The target is a phosphotransferase system EIIB component type 2/3 domain-containing protein from Erysipelotrichaceae.

Target sequence: MKTIEIRFVCMGGVHATIFKEKLQSLMKDKERCIIKMCSPQDVIPCDLIVLLPMLAYRKKDLEKFVRKNEYIIPLDHYIYSSLQPDLFLSNLEILVDDILHSALT

Starting minibinder sequence: SERVRRAAEEVFDRFEKELLKVLGEPGAEEKGIEAFKTEFDKVLAKGNYSEDERKEVWEIAAERFHALMDRVFVKN

Backbone model:
């Protein structure tokens, strides 16, 4: 079974960790979707990139690590700052489903 | 408003000065991001800004922040 590799691109810290952990806990297929925190310099090829709002300027630089530019998802500043990953979850899960569909074809 | 625009300009100007202090150091990108957040808070603490005003100041200042960070830290 394919594992969806998601990179949570951040500079670390408690706020990023809490957001990532909450997001991971809300995903319906936790065992198939693995979210790992990493800095922009440490990104390797992966299925999806969740990009912290302060790092939005790095989007073009990271496009080489994903199959489609749409698989780099900048977080909205207010969603991230308020620690409300549920407001982001549906967008993320749409892309996960798209990747799973593409893998079957 | 003019008050929001001036605050955003001050946030960016203060951020830029702090960024210049850390350029060339390990973790300069990290320190730059934290400096922007810190200077935003300091500038907005100087007045009584509504939530809408705070969002607008952020949006205006962040545009310039992203342009400078791209130019400094992202290779072409």
């Amino acid at each position: 079974m394919k594992t969806i590799e998601i990179r949570f691109v951040c500079m670390g810290g408690v706020h990023a960790t809490i957001f990532k952990e909450k997001l991971q806990s809300l995903m319906k297929d936790k065992e198939r979707c693995i979210i790992k925190m990493c800095s922009p310099q440490d990104v390797i090829p992966c299925d999806l990139i969740v990009l912290l709002p302060m790092l939005a300027y790095r989007k073009k630089d990271l496009e080489k690590f994903v199959r489609k530019n749409e698989y780099i998802i900048p977080l909205d500043h207010y969603i991230y700052s308020s620690l409300q990953p549920d407001l982001f979850l549906s967008n993320l899960e749409i892309l996960v489903d798209d990747i799973l569909h593409s893998a079957l074809t | 408003s003019e008050r929001v625009r001036r605050a955003a300009e001050e946030v960016f100007d203060r951020f830029e000065k702090e960024l210049l202090k850390v350029l060339g150091e390990p973790g300069a990108e990290e320190k730059g991001i934290e400096a922007f957040k810190t200077e935003f808070d300091k500038v907005l603490a100087k007045g009584n800004y509504s939530e809408d005003e705070r969002k607008e100041v952020w949006e205006i200042a962040a545009e310039r922040f992203h342009a400078l960070m791209d130019r400094v830290f992202v290779k072409n």

All structures and effects on binding described here are computed, not measured.

The first variant changes binder isoleucine 33 to leucine, phenylalanine 36 to lysine, lysine 55 to aspartate and phenylalanine 65 to tyrosine, and is predicted to destabilize the complex severely. Originally, Ile33 and Phe36 on helix 2 and Phe65 on helix 3 gather around target Met54, while Lys55 rests on target Tyr78. The variant has no reliable placement. A charge beside the nonpolar methionine may be costly, but the four swaps cannot be separated.

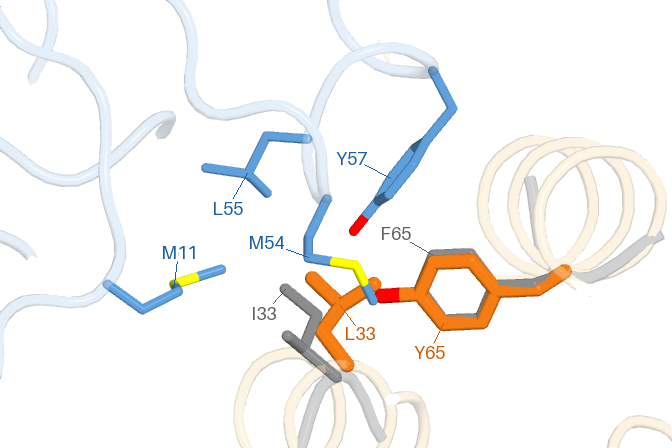
Isoleucine 33 to leucine and phenylalanine 65 to tyrosine are overlaid on the earlier pose, with old side chains gray, new ones orange, and target Met11, Met54, Leu55 and Tyr57 blue. The close-ups each come from a single predicted structure, whose polar contacts are dashed; some don't hold up in repeat predictions, and the text doesn't count them.

Swapping glutamate 29 to tyrosine, phenylalanine 36 to arginine, histidine 66 to arginine and valine 74 to arginine in the starting binder is predicted to destabilize the complex greatly. Glu29 normally hydrogen bonds to target Gln41 and Tyr57 and forms a salt bridge with target Arg58. Removing that acid while adding positive charge nearby could repel Arg58, though there is no trustworthy pose to inspect.

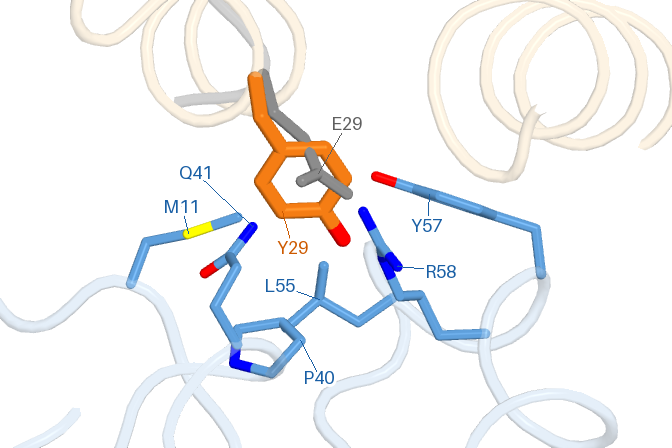
Glutamate 29 to tyrosine is overlaid on the earlier pose near target Met11, Gln41, Tyr57 and Arg58.

A single swap on binder helix 3, glutamate 63 to lysine, is predicted to destabilize the complex sharply. Glu63 has no consistent contact with the target, yet reversing its charge leaves the binder's placement uncertain. The contacts do not explain this.

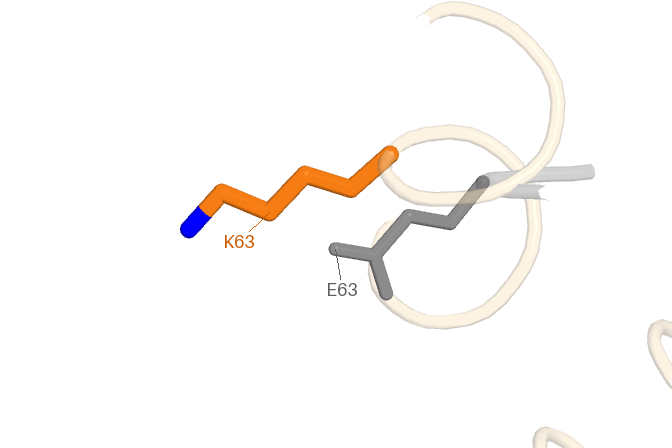
Glutamate 63 to lysine is shown with no target residue near enough to draw.

Together, binder leucine 20 to glutamate, lysine 42 to glutamate, lysine 55 to arginine and aspartate 70 to glutamate are predicted to stabilize the complex. Positions 20 and 42, on helices 1 and 2, make no lasting target contact before or after. On helix 3, Arg55 keeps the packing against target Tyr78 and adds a backbone hydrogen bond to it, while Glu70 lies against target Tyr57, which Asp70 only grazes. Longer side chains may reach these rings more easily, but no swap can be credited alone. All four carry forward in the best design so far.

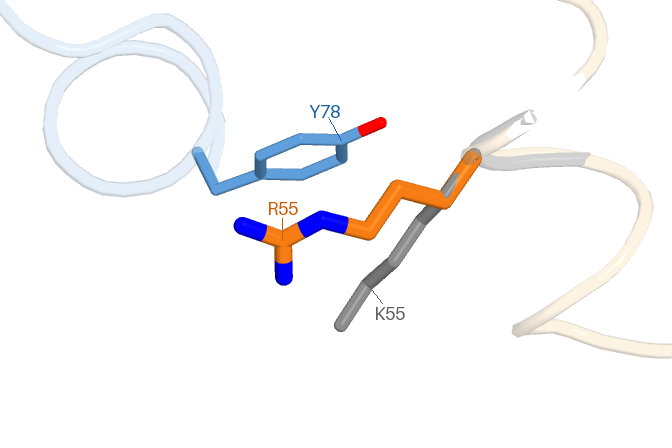
Lysine 55 to arginine is shown beside target Tyr78.

On that background, binder valine 74 to proline is predicted to destabilize the complex strongly. Val74, at the end of helix 3, fits against target Tyr57, Arg58 and Asp61, whereas proline merely brushes Arg58. Binder Lys75 picks up target Asp61, but binder Ile33 loses target Leu55. Proline lacks the amide hydrogen used in helical bonding, so it may distort this turn as well as fill the site poorly.

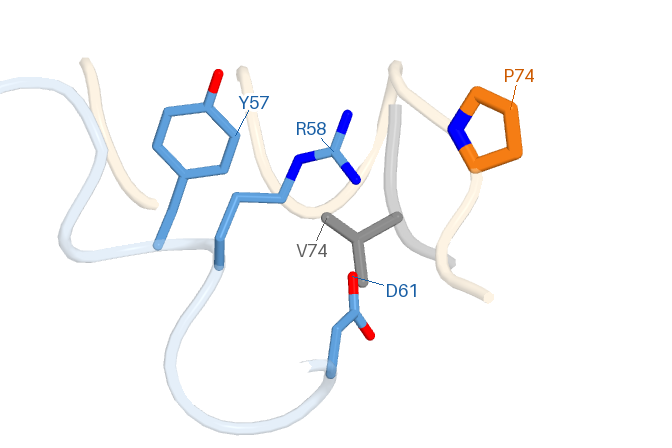
Valine 74 to proline is shown with target Tyr57, Arg58 and Asp61.

Changing lysine 37 to tyrosine on binder helix 2 is predicted to destabilize the complex. Both side chains lean on target Met54, so the contacts give no clear reason. Lysine's flexible hydrocarbon stem may simply fit better than a rigid ring.

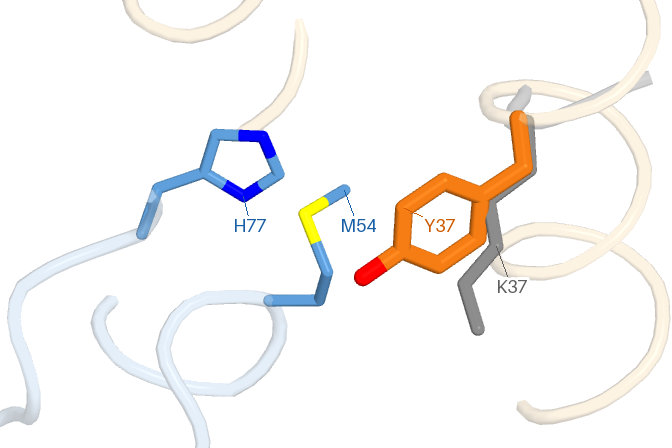
Lysine 37 to tyrosine is shown near target Met54 and His77.

Next door, binder phenylalanine 36 to leucine is also predicted to destabilize the complex. Leucine still touches target Met54, and binder Glu29 even gains packing against target Tyr57. Aromatic rings interact favorably with methionine sulfur, which suggests that a smaller aliphatic group is an incomplete substitute here.

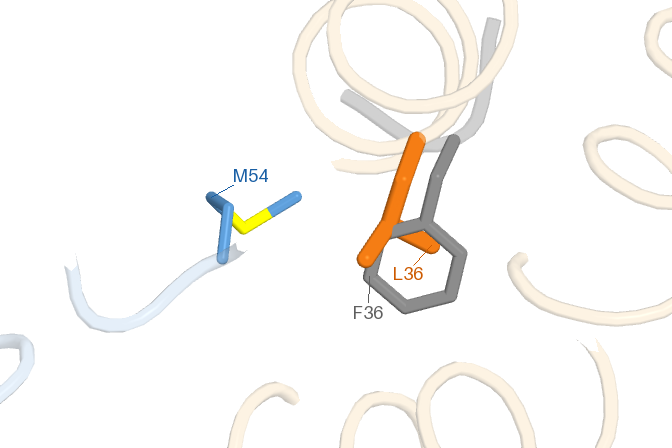
Phenylalanine 36 to leucine is shown against target Met54.

The swap of phenylalanine 65 to tyrosine on binder helix 3 is predicted to stabilize the complex. The ring stays against target Met54 and Tyr57, and the residue gains a hydrogen bond to the Met54 backbone. Since the hydroxyl is the only addition, that bond is the likely source of the gain, supplying a polar anchor without sacrificing packing. Tyr65 joins the best design so far.

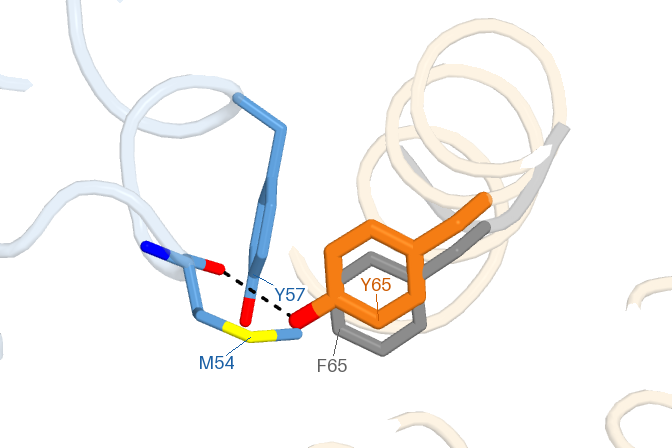
Phenylalanine 65 to tyrosine is shown with target Met54 and Tyr57.

From this binder, a variant combining glutamate 29 to serine, tryptophan 58 to leucine, tyrosine 65 to asparagine and glutamate 70 to arginine is predicted to destabilize the complex heavily. No dependable pose emerges. The swaps remove the acid paired with target Arg58, the indole covering target Met54 and His77, and the ring at position 65, any of which could matter. Glu70 only skims target Tyr57 in the best design so far, so it has less contact to lose.

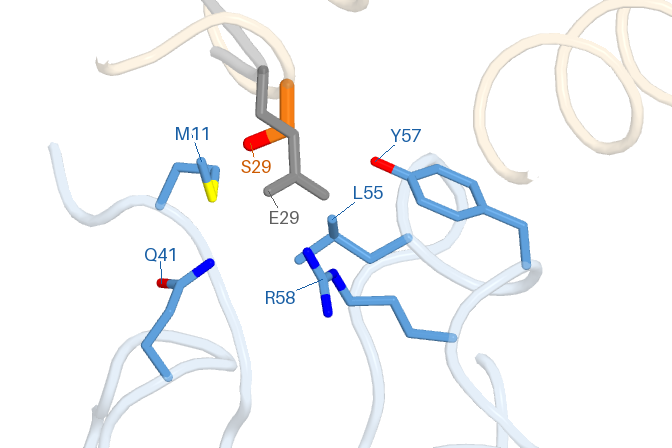
Glutamate 29 to serine is overlaid on the earlier pose near target Gln41, Tyr57 and Arg58.

Binder isoleucine 33 to leucine, histidine 66 to glutamine, glutamate 70 to aspartate and phenylalanine 73 to tyrosine are jointly predicted to destabilize the complex severely. Beforehand, Ile33 nestles among target Met11, Met54 and Leu55, His66 meets target Met54, Ala56 and Tyr57, and the Phe73 backbone hydrogen bonds to target Arg58. Afterward, the binder cannot be placed with confidence. These are fairly conservative swaps, which hints that exact shape matters at one or more of the sites.

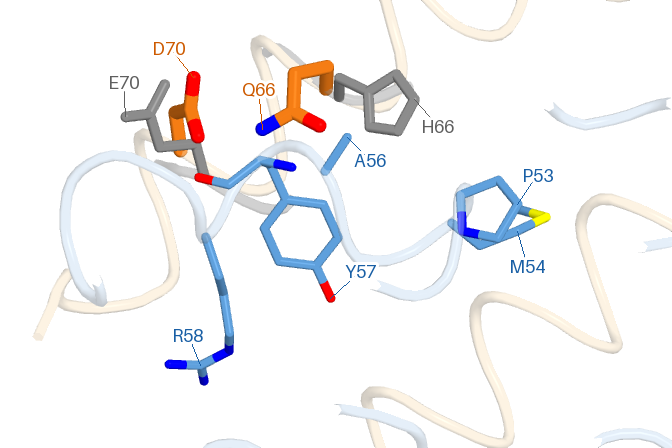
Histidine 66 to glutamine and glutamate 70 to aspartate are overlaid on the earlier pose beside target Met54, Ala56, Tyr57 and Arg58.

Another variant takes binder lysine 21 to glutamate, lysine 37 to leucine, threonine 38 to serine and histidine 66 to tyrosine. It is predicted to destabilize the complex greatly, and its pose is unresolved. Lys21 and Thr38 have no regular target partners, while Lys37 and His66 both touch target Met54. A larger ring at 66 might crowd that loop, although the Glu63 result warns against dismissing swaps outside the interface.

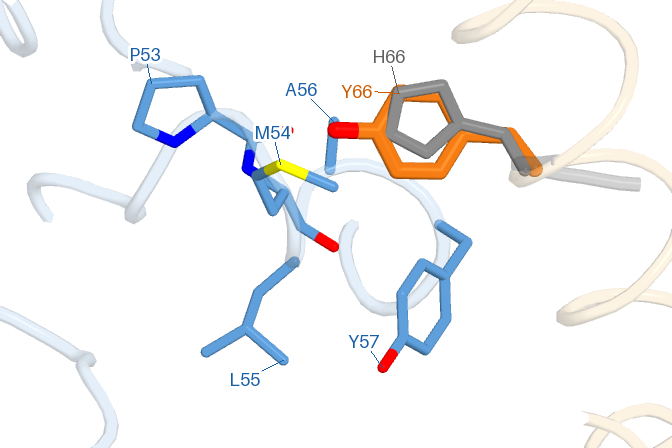
Histidine 66 to tyrosine is overlaid on the earlier pose along target Pro53 through Tyr57.

On its own, binder tyrosine 65 to asparagine is predicted to destabilize the complex strongly. The short amide keeps neither the packing on target Met54 and Tyr57 nor the bond to the Met54 backbone, presumably for lack of reach. Binder His66 also lets go of target Met54 and Ala56, and binder Phe73 loses its bond to target Arg58. New contacts from binder Trp58 and His66 to target Pro53, and from binder Glu51 to target Tyr78, apparently cannot compensate.

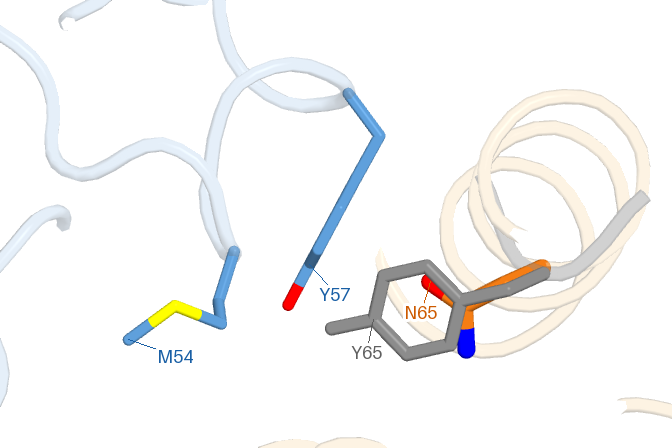
Tyrosine 65 to asparagine is shown with target Met54 and Tyr57.

Near the end of binder helix 3, phenylalanine 73 to tyrosine is predicted to destabilize the complex. The backbone hydrogen bond to target Arg58 disappears, leaving only glancing contact with target Tyr57 and Arg58. Unlike at position 65, the extra hydroxyl gains no bond to the target, and accommodating it may shift the main chain.

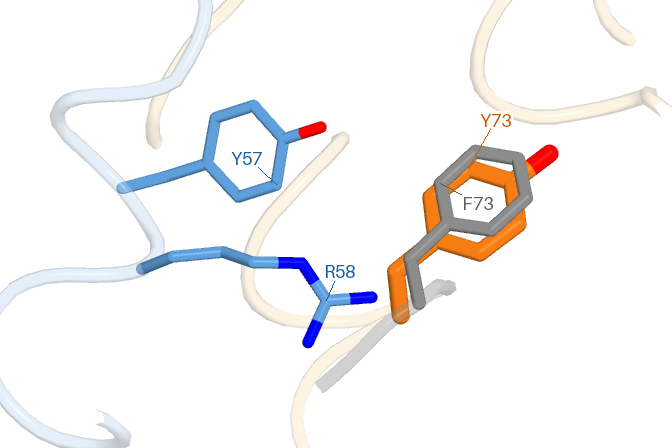
Phenylalanine 73 to tyrosine is shown beside target Tyr57 and Arg58.

Combining binder glutamate 29 to glutamine, lysine 37 to serine, tyrosine 65 to asparagine and histidine 66 to leucine is predicted to destabilize the complex sharply. There is no credible pose, but neutral glutamine cannot keep the salt bridge to target Arg58, and the other swaps all alter side chains around target Met54. Asn65 is very damaging alone and could be enough to explain the result.

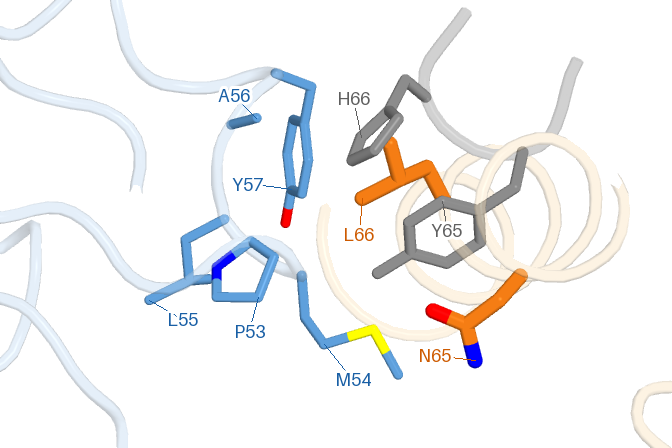
Histidine 66 to leucine and tyrosine 65 to asparagine are shown along target Pro53 through Tyr57.

Taking binder arginine 55 to histidine is predicted to destabilize the complex. In the best design so far, Arg55 lies against target Tyr78, though without the hydrogen bond seen earlier. Histidine scarcely reaches target Asp76 and Tyr78, and binder Phe73 loses its bond to target Arg58. Since lysine also packs here, side-chain length seems useful.

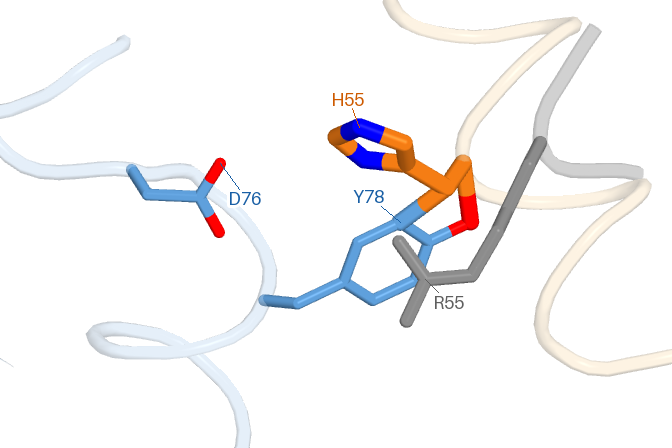
Arginine 55 to histidine is shown near target Asp76 and Tyr78.

A variant with binder glutamate 29 to valine, isoleucine 33 to alanine, phenylalanine 73 to tyrosine and valine 74 to leucine is predicted to destabilize the complex heavily. The binder adopts a different pose, with Val29 against target Val14 and Ile18 and Ala33 against target Leu83. Tyr73 also meets target Val14, which Leu74 just grazes. Losing the polar anchor at 29 and the bulk at 33 may release the original site, and the new hydrophobic contacts appear a poor exchange.

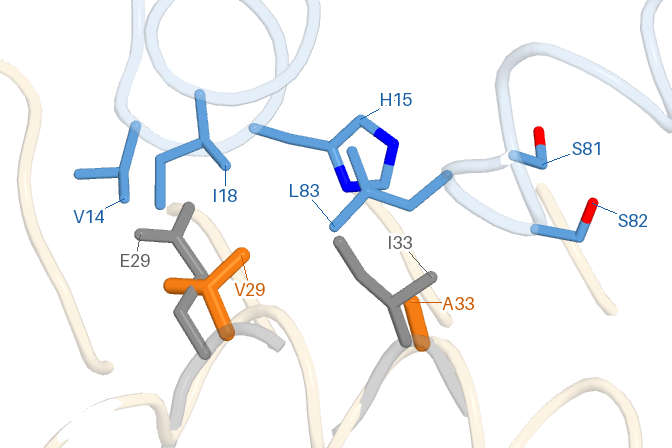
Glutamate 29 to valine and isoleucine 33 to alanine are shown with the old binder overlaid on the new pose, near target Val14, Ile18 and Leu83.

Swapping binder glutamate 29 to arginine, phenylalanine 36 to glutamate, tyrosine 65 to isoleucine and phenylalanine 73 to leucine is predicted to destabilize the complex severely. No convincing arrangement is found. In the old pose, Arg29 would face the like charge of target Arg58, Glu36 would put an acid against target Met54, and Ile65 would lack a hydroxyl for that methionine's backbone. Each is a plausible cost, but none is isolated.

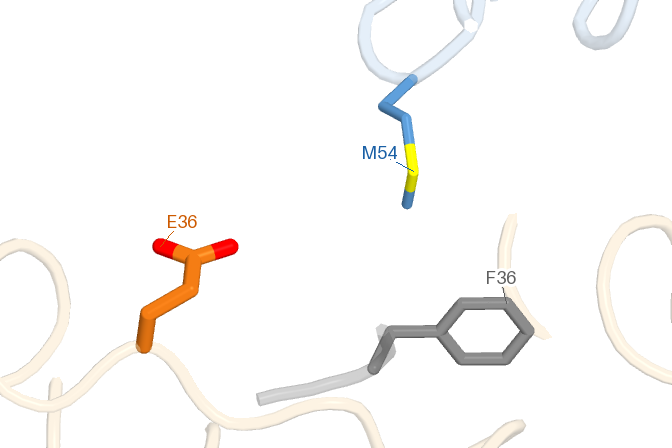
Phenylalanine 36 to glutamate is overlaid on the earlier pose beside target Met54.

The best design overall carries leucine 20 to glutamate, lysine 42 to glutamate, lysine 55 to arginine, phenylalanine 65 to tyrosine and aspartate 70 to glutamate. Together, these swaps are predicted to stabilize the complex greatly relative to the start, with a confidently modelled interface.

Final sequence: SERVRRAAEEVFDRFEKELEKVLGEPGAEEKGIEAFKTEFDEVLAKGNYSEDERREVWEIAAERYHALMERVFVKN

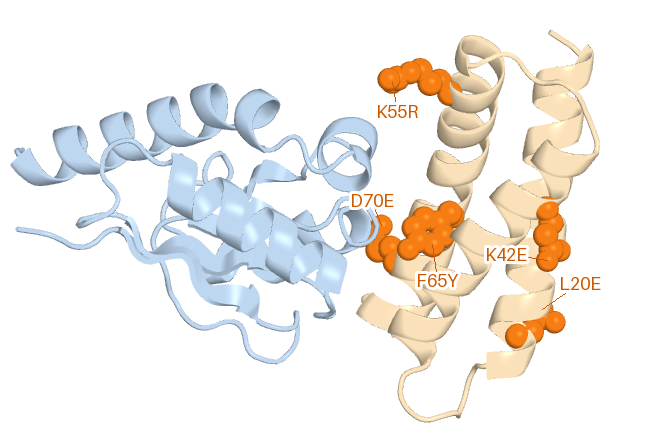
The whole final complex is shown with the target pale blue, the binder pale orange and the side chains that differ from the start as orange spheres.

The predictions favor a binder that surrounds target Met54 with nonpolar surface from Ile33, Phe36, Trp58, His66 and the stem of Lys37. Phenylalanine is preferred to leucine at 36, and lysine to tyrosine at 37. The clearest preference is for tyrosine at binder position 65, whose ring packs while its hydroxyl can reach the target backbone.

Around target Tyr57 and Arg58, the favored binder offers an acid at 29, hydrophobic packing from Met69 and Val74, and phenylalanine at 73 with its backbone hydrogen bond intact. A long side chain at binder position 55 reaches target Tyr78. The case for binder positions 29, 33, 58 and 66 rests on contacts and combined swaps, and that for 69 on contacts alone.

In the binder, the predictions argue against asparagine at 65, proline at 74, tyrosine at 73, histidine at 55 and, less directly, a charge at 36. They also favor keeping Glu63 over lysine, even though it has no consistent contact with the target.